# Substitutions in a nanobody against Rus Holliday junction resolvase

The target was Rus Holliday junction resolvase from Caudoviricetes: MDCLCRVDEHDQLVYRLEFAQRPWTTNAERAGNRWERAELVKTWRSAFHVLAKSEKIPEMEWITVTVEPHQKGGRLQDVGACNPAVKAAVDGIVDAGVLPDDSSQYMKSLLFLPPQNDRNSLVLYIRGAKKERAR

The starting nanobody, numbered sequentially like the target, was: QVQLVESGGGLVQAGDSLRLSCAASGLTSSILLMGWFRQAPGREREFVASIIPNTSGSYGTDSVKGRFAISRDNAKNTMYLQMNSLKPEDTAVYYCAAKLSGESFPGFRYWGQGTQVTVSS

Co-folded model of the target and the binder:
């Protein structure tokens, strides 16, 4: 069982990563202290590192990321409000060796969808092209 | 109630190995993430390693990469930290932590009491 990826109509690989936790928001981050924020960042960075490795996402020439937040109950987050959690998640994907870094040379776009009110989760769709030469 | 209990700490010499265990009980939902942290006197608690149950991946921070290995026995709800090639700078209280699925807090909510690891030169 090598990978749960797809090739879209442009011959791009598509991977789906899900972490079953509601992502925190910019407002919630400002309300917490800096120690708690640092721990959350490391927690989510490590989680998405593990998810990327588990899915065997190869080194990519470049990627785009579509962000699909989910929450169960409460006032729906504004579109893009979960960016702090997504930044931690992307850092974990980079740590896993998917890209050399998240600069615009490699990380082409980040698209935030509106949250869905069904479950507590963060879903990332990773699209990109496999690097021809492994590094 | 959810409880995490560490064991396996002790006093060892530099270069020795040690295996820590973290047993989880009283779970109200599935474990989403488990991890090890450590805190040396006068220092901030630092993240060491983590694992997501039922996945093939794991994470270890740079300072322990290649020396420490995290694993899990899903049947026993027990997480292990195998610590090899121990150095005096690994001396700390080691804490296990867990995040259960379905909770609103985005970080680790449950923490063990800690187990002391002391590495003499």
């Amino acid at each position: 069982m090598d990978c749960l990826c797809r090739v879209d109509e442009h011959d791009q690989l598509v991977y789906r990563l899900e972490f079953a936790q509601r992502p925190w928001t910019t407002n919630a981050e400002r309300a917490g202290n800096r120690w708690e924020r640092a721990e959350l960042v490391k927690t989510w960075r490590s989680a998405f590192h593990v998810l990327a490795k588990s899915e065997k996402i190869p080194e990519m020439e470049w990627i785009t990321v579509t962000v699909e937040p989910h929450q169960k109950g409460g006032r729906l987050q504004d579109v893009g409000a979960c960016n702090p959690a997504v930044k931690a998640a992307v850092d974990g994907i980079v740590d896993a060796g998917v890209l050399p870094d998240d600069s615009s040379q490699y990380m082409k776009s980040l698209l935030f969808l509106p949250p869905q009110n069904d479950r507590n989760s963060l879903v990332l769709y990773i699209r990109g092209a496999k690097k021809e030469r492994a590094r | 109630q959810v409880q995490l209990v560490e064991s396996g700490g002790g006093l060892v010499q530099a270069g020795d190995s040690l295996r820590l265990s973290c047993a989880a009980s009283g779970l109200t939902s599935s474990i989403l993430l488990m991890g090890w942290f450590r805190q040396a006197p006068g220092r901030e608690r630092e993240f060491v390693a983590s694992i997501i149950p039922n996945t093939s991946g794991s994470y270890g921070t740079d300072s322990v990469k290649g020396r420490f290995a995290i694993s899990r026995d899903n049947a026993k709800n027990t997480m292990y930290l195998q610590m090899n090639s121990l150095k005096p700078e690994d001396t700390a209280v080691y804490y296990c932590a867990a995040k259960l699925s379905g909770e609103s807090f985005p970080g680790f909510r449950y923490w063990g009491q800690g187990t002391q690891v002391t590495v003499s030169s």

Nothing was measured in the laboratory, and all structures and binding outcomes described here are computed predictions.

Round 1. The substitution G107R replaced a glycine in the nanobody's CDR3 loop that only grazed target L40. The variant was a far poorer predicted binder than the starting design, which remained the baseline. It had no reliable modelled pose. A long, charged side chain may not have fitted here, or the loop may have needed glycine's backbone freedom.

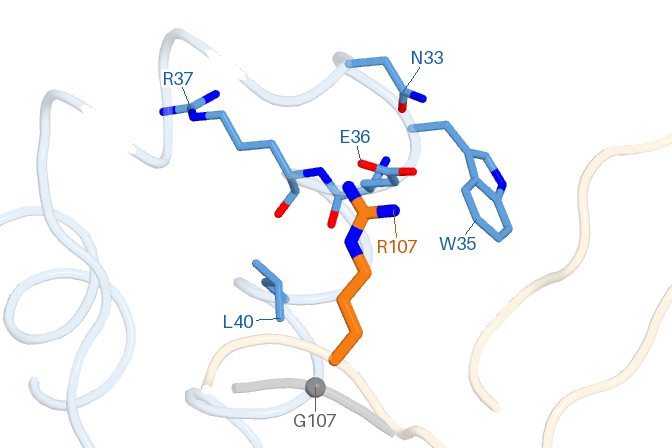
G107R is overlaid on the baseline pose near target W35, E36, R37 and L40, with the old residue gray, the new one orange and target residues blue. Throughout, dashed lines are the polar contacts of just the one model drawn; the description keeps to bonds found in a majority of the models.

Round 2. F108A shortened a CDR3 phenylalanine that rested against target T43. The result was a much poorer predicted binder, and the model could not place it with confidence. Alanine probably left a gap against the target helix, and the ring may also have supported the loop itself.

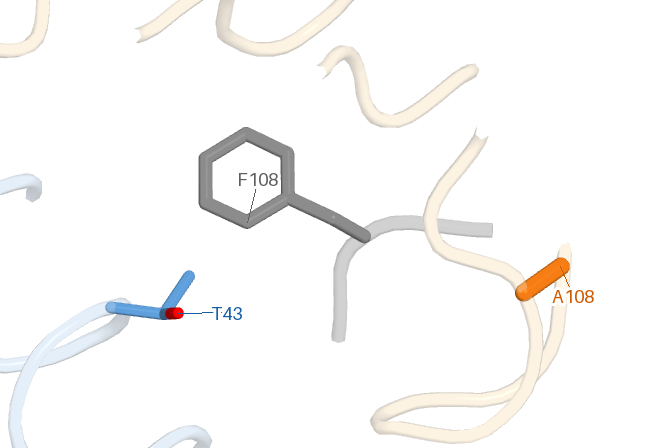
F108A is overlaid on the baseline pose beside target T43.

Round 3. L33Y in CDR1 was combined with P106L in CDR3. The leucine had packed against target F19 and A47, while the proline had touched target Q21, W24, L40 and W44 and hydrogen-bonded to W44 through its backbone. Together they gave a far poorer predicted binder with no dependable pose. Either an added polar ring or the loss of proline's rigidity could have been responsible.

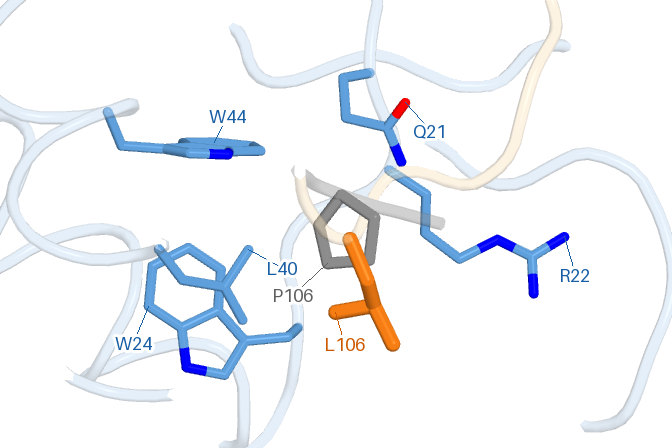
P106L is overlaid on the baseline pose among target Q21, R22, W24, L40 and W44.

Round 4. L32F exchanged a CDR1 leucine, lying against target F19 and A20, for an aromatic residue. This too was a much poorer predicted binder, and its placement was uncertain. Both side chains are hydrophobic, so the size or shape of the ring was the likelier problem.

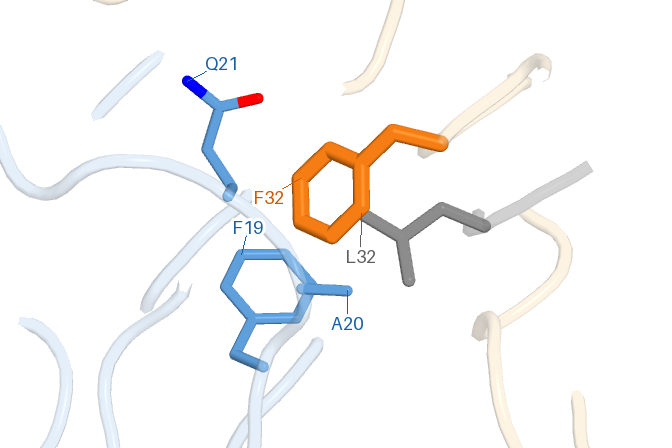
L32F is shown with target F19, A20 and Q21.

Round 5. S104K altered a CDR3 serine whose backbone hydrogen-bonded to target Q21. The variant was about as good a predicted binder as the baseline and was not kept. The lysine only brushed Q21, and nanobody L33 lost its packing on target F19. The position appeared to depend little on its side chain.

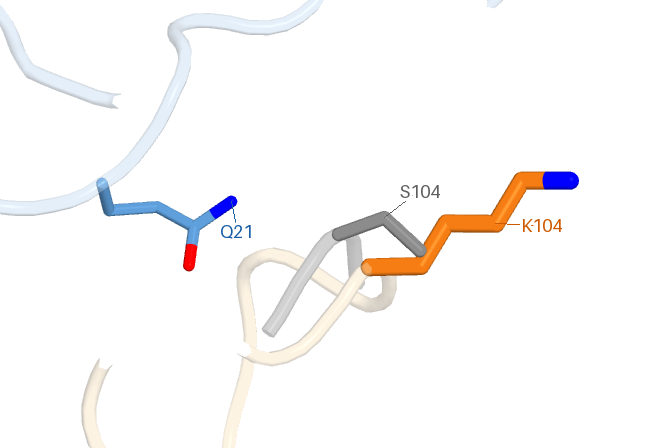
S104K is shown with target Q21.

Round 6. In CDR2, S58I replaced a serine in marginal contact with target H49 and V50. It produced a poorer predicted binder. The isoleucine scarcely reached target V50 and K53, although nanobody F105 gained packing on target L40. The contacts did not clearly explain the decline, but the larger hydrophobic group may have been left exposed.

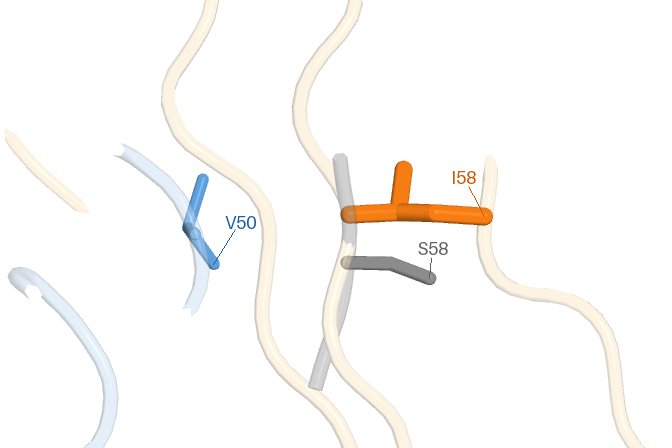
S58I is shown with target V50.

Round 7. S50P in CDR2 was paired with E103G in CDR3. The serine had hydrogen-bonded to target S46, and the glutamate's backbone to target Q21. The double variant was a far poorer predicted binder and lacked a trustworthy pose. Proline restricts a backbone and glycine loosens it, so either could have disturbed the binding surface.

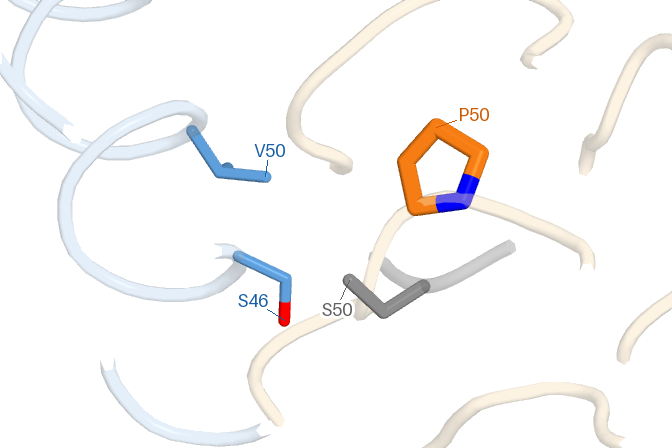
S50P is overlaid on the baseline pose near target S46 and V50.

Round 8. P106K, made alone, changed the CDR3 proline that sat among target Q21, W24, L40 and W44. A much poorer predicted binder resulted, again without a reliable pose. Proline's compact, rigid ring probably suited this largely hydrophobic patch and held the loop in shape, which a flexible, charged lysine could not do.

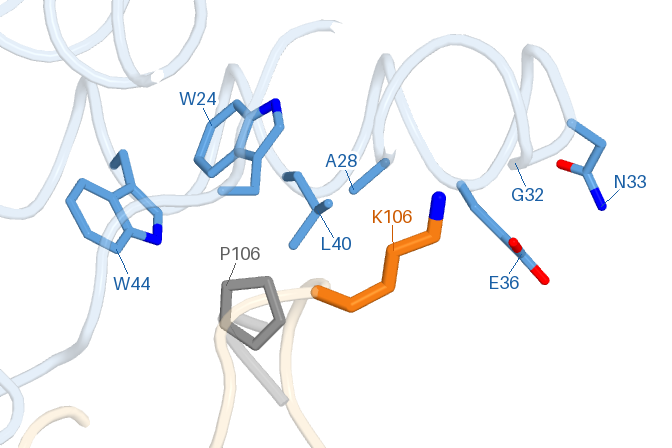
P106K is overlaid on the baseline pose near target W24, A28, L40 and W44.

Round 9. Y59F removed the hydroxyl from a CDR2 tyrosine that packed against target S46 and H49. The variant was a poorer predicted binder. Phenylalanine touched the same residues, so the contacts left the loss unexplained. The hydroxyl may simply have suited these polar surroundings.

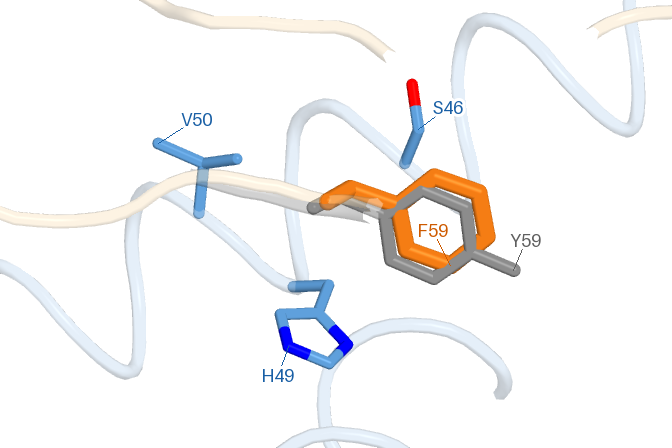
Y59F is shown with target S46, H49 and V50.

Round 10. S50T added a methyl group to the CDR2 serine that hydrogen-bonded to target S46. This made a better predicted binder, which became the baseline. Threonine packed against S46 in place of the hydrogen bond, and nanobody L33 lost its packing on target F19. The methyl may have filled a little space, and the hydrogen bond appeared dispensable.

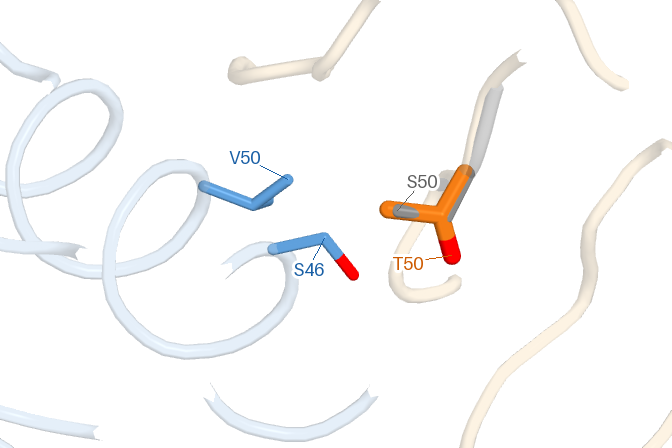
S50T is shown with target S46 and V50.

Round 11. K99M replaced a CDR3 lysine that both packed against and hydrogen-bonded to target Q21. The variant was a better predicted binder and was carried forward with T50. Methionine packed on target F19, and the surrounding contacts shifted. Nanobody G102 gained a backbone-to-backbone hydrogen bond with target A20, while nanobody L32 and E44 gained packing on target Q21 and W35, respectively. Backbone hydrogen bonds from nanobody S56 to target S54 and from nanobody S104 to target Q21 disappeared, as did the packing of nanobody P106 on Q21. An uncharged, flexible side chain probably suited the aromatic F19 better and avoided the cost of burying a charge.

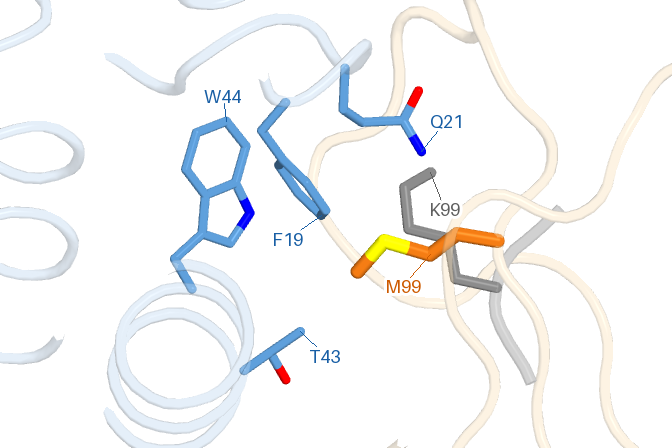
K99M is shown with target F19, Q21, T43 and W44.

Round 12. I52T and T55D were made together in CDR2. The isoleucine had covered target A47, V50 and L51, and the threonine had rested on target S54. The pair yielded a far poorer predicted binder. T52 reached only V50, and D55 made no lasting contact. Reduced coverage of this hydrophobic helix face was a plausible cause, though the share of each substitution was unknown.

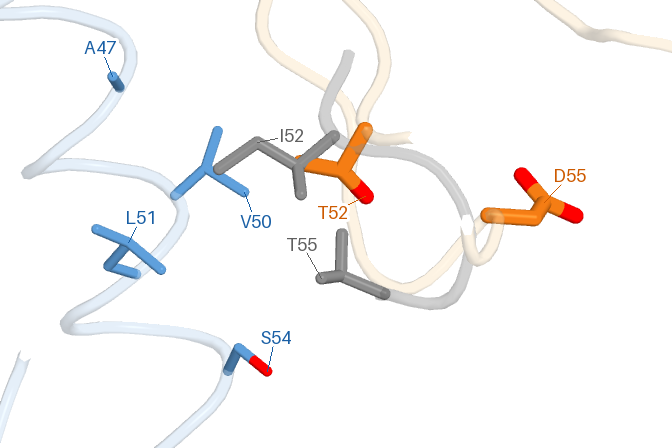
I52T and T55D are shown with target A47, V50, L51 and S54.

Round 13. G102I changed a CDR3 glycine whose backbone hydrogen-bonded to the backbone of target A20 and to target N120. The outcome was a much poorer predicted binder that could not be positioned confidently. With the chains approaching so closely, a bulky, branched side chain probably had too little room.

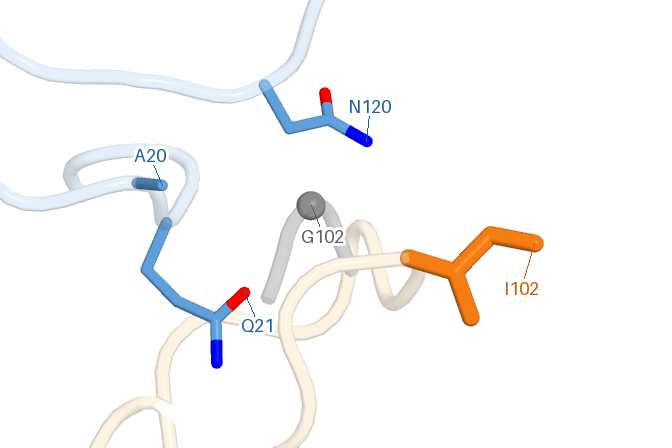
G102I is overlaid on the baseline pose near target A20, Q21 and N120.

Round 14. L32N in CDR1 was combined with the reversion T50S in CDR2. The leucine had packed on target F19, A20 and Q21, whereas the threonine by then hardly touched target S46. The variant was a better predicted binder and became the baseline, retaining M99. N32 still packed on F19 and A20, and added hydrogen bonds to the A20 backbone and to Q21. S50 recovered its hydrogen bond to S46. Elsewhere in the nanobody, L33 regained its packing on target F19, and F105 replaced E103 in a backbone hydrogen bond to target Q21. Asparagine is close to leucine in size, and its amide plausibly suited the polar groups of this target loop. Neither substitution was tested alone on this baseline, however, so neither could take sole credit.

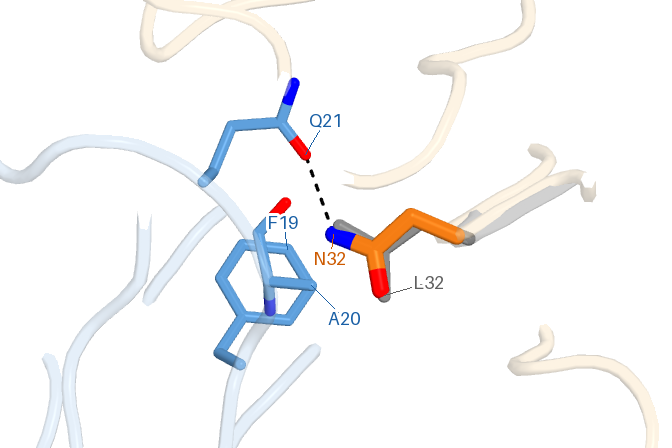
L32N is shown with target F19, A20 and Q21.

Round 15. L33F and P106Y introduced aromatic rings into CDR1 and CDR3. The leucine had touched target F19 and A47, and the proline had packed on target W24, L40 and W44. This combination was a poorer predicted binder. F33 extended its contacts to target T43 and S46. Y106 additionally reached target R22, P23 and A28, and kept the backbone hydrogen bond to W44 but no longer packed against it. Meanwhile, nanobody N32 lost its hydrogen bond to target Q21, nanobody I52 its packing on target A47, and nanobody E103 its backbone bond with target R22. One or both rings apparently gained contacts at the expense of their neighbours' fit.

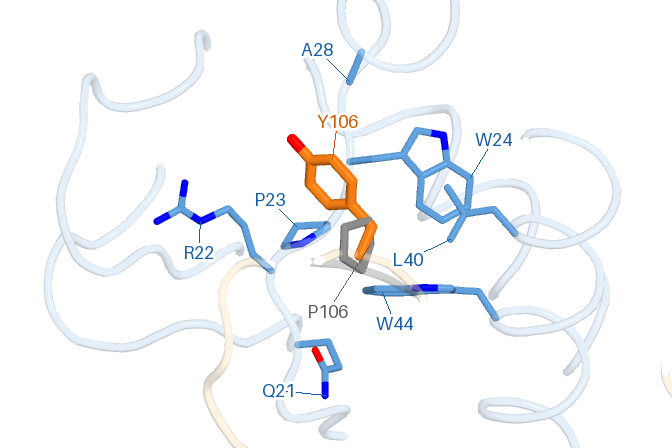
P106Y is shown with target R22, P23, W24, A28, L40 and W44.

Round 16. G102A and P106W enlarged two CDR3 residues, the glycine bonded to target A20 and N120 and the proline nestled against target W24, L40 and W44. The variant was a far poorer predicted binder. A102 preserved glycine's hydrogen bonds. W106 kept the backbone bond to W44 and touched W24, A28 and L40, but gave up packing on W44. Nanobody E103 and S104 lost their backbone bond and packing, respectively, with target R22. Either substitution could have shifted the loop, although the losses resembled those seen with tyrosine at 106.

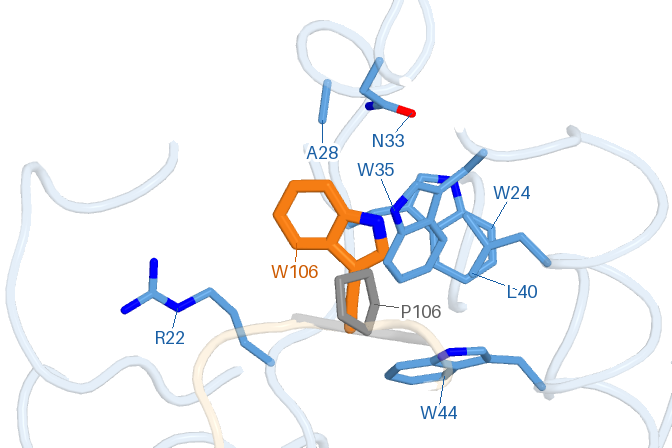
P106W is shown with target R22, W24, A28, L40 and W44.

Round 17. S58T modified the CDR2 serine that lightly brushed target H49 and V50. The variant was neither a better nor a poorer predicted binder to any clear degree, and the baseline stood. Threonine made the same faint contacts. This peripheral site seemed to accept a small polar residue more readily than the isoleucine tried earlier.

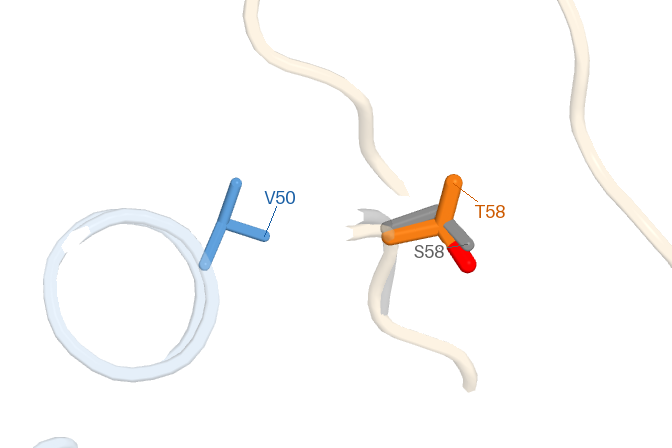
S58T is shown with target V50.

The best design was that of round 14, which differed from the start by L32N and K99M. It was a far better predicted binder than the starting nanobody, with a confidently modelled interface. Its sequence was: QVQLVESGGGLVQAGDSLRLSCAASGLTSSINLMGWFRQAPGREREFVASIIPNTSGSYGTDSVKGRFAISRDNAKNTMYLQMNSLKPEDTAVYYCAAMLSGESFPGFRYWGQGTQVTVSS

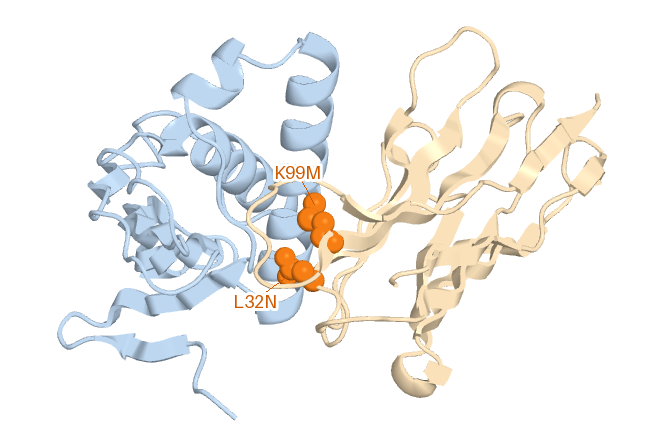
The final complex is shown with the target pale blue, the nanobody pale orange and the side chains that differ from the start as orange spheres.

Around target F19 to R22, the predictions favored uncharged methionine at nanobody position 99, leucine at 33 and a compact polar asparagine at 32, the last tested only alongside T50S. They also favored glycine at 102, within a stretch of CDR3 that hydrogen-bonded to this target loop through its backbone. Against target W24, L40, T43 and W44, they favored retaining nanobody P106, G107 and F108, and every variant that replaced the proline fared worse.

Along the target helix from S46 to S54, the predictions favored serine or threonine at nanobody position 50, hydrophobic isoleucine at 52 together with T55, a small polar residue at 58 and tyrosine at 59. Nanobody framework residues F37, E44, R45 and F47 also contributed contacts, including a salt bridge from R45 to target E39, but were never varied. Overall, the predictions favored matching polarity at a similar size, and avoiding extra bulk at nanobody positions 32 and 102, long charged side chains at 106 and 107, and loss of the ring at 108.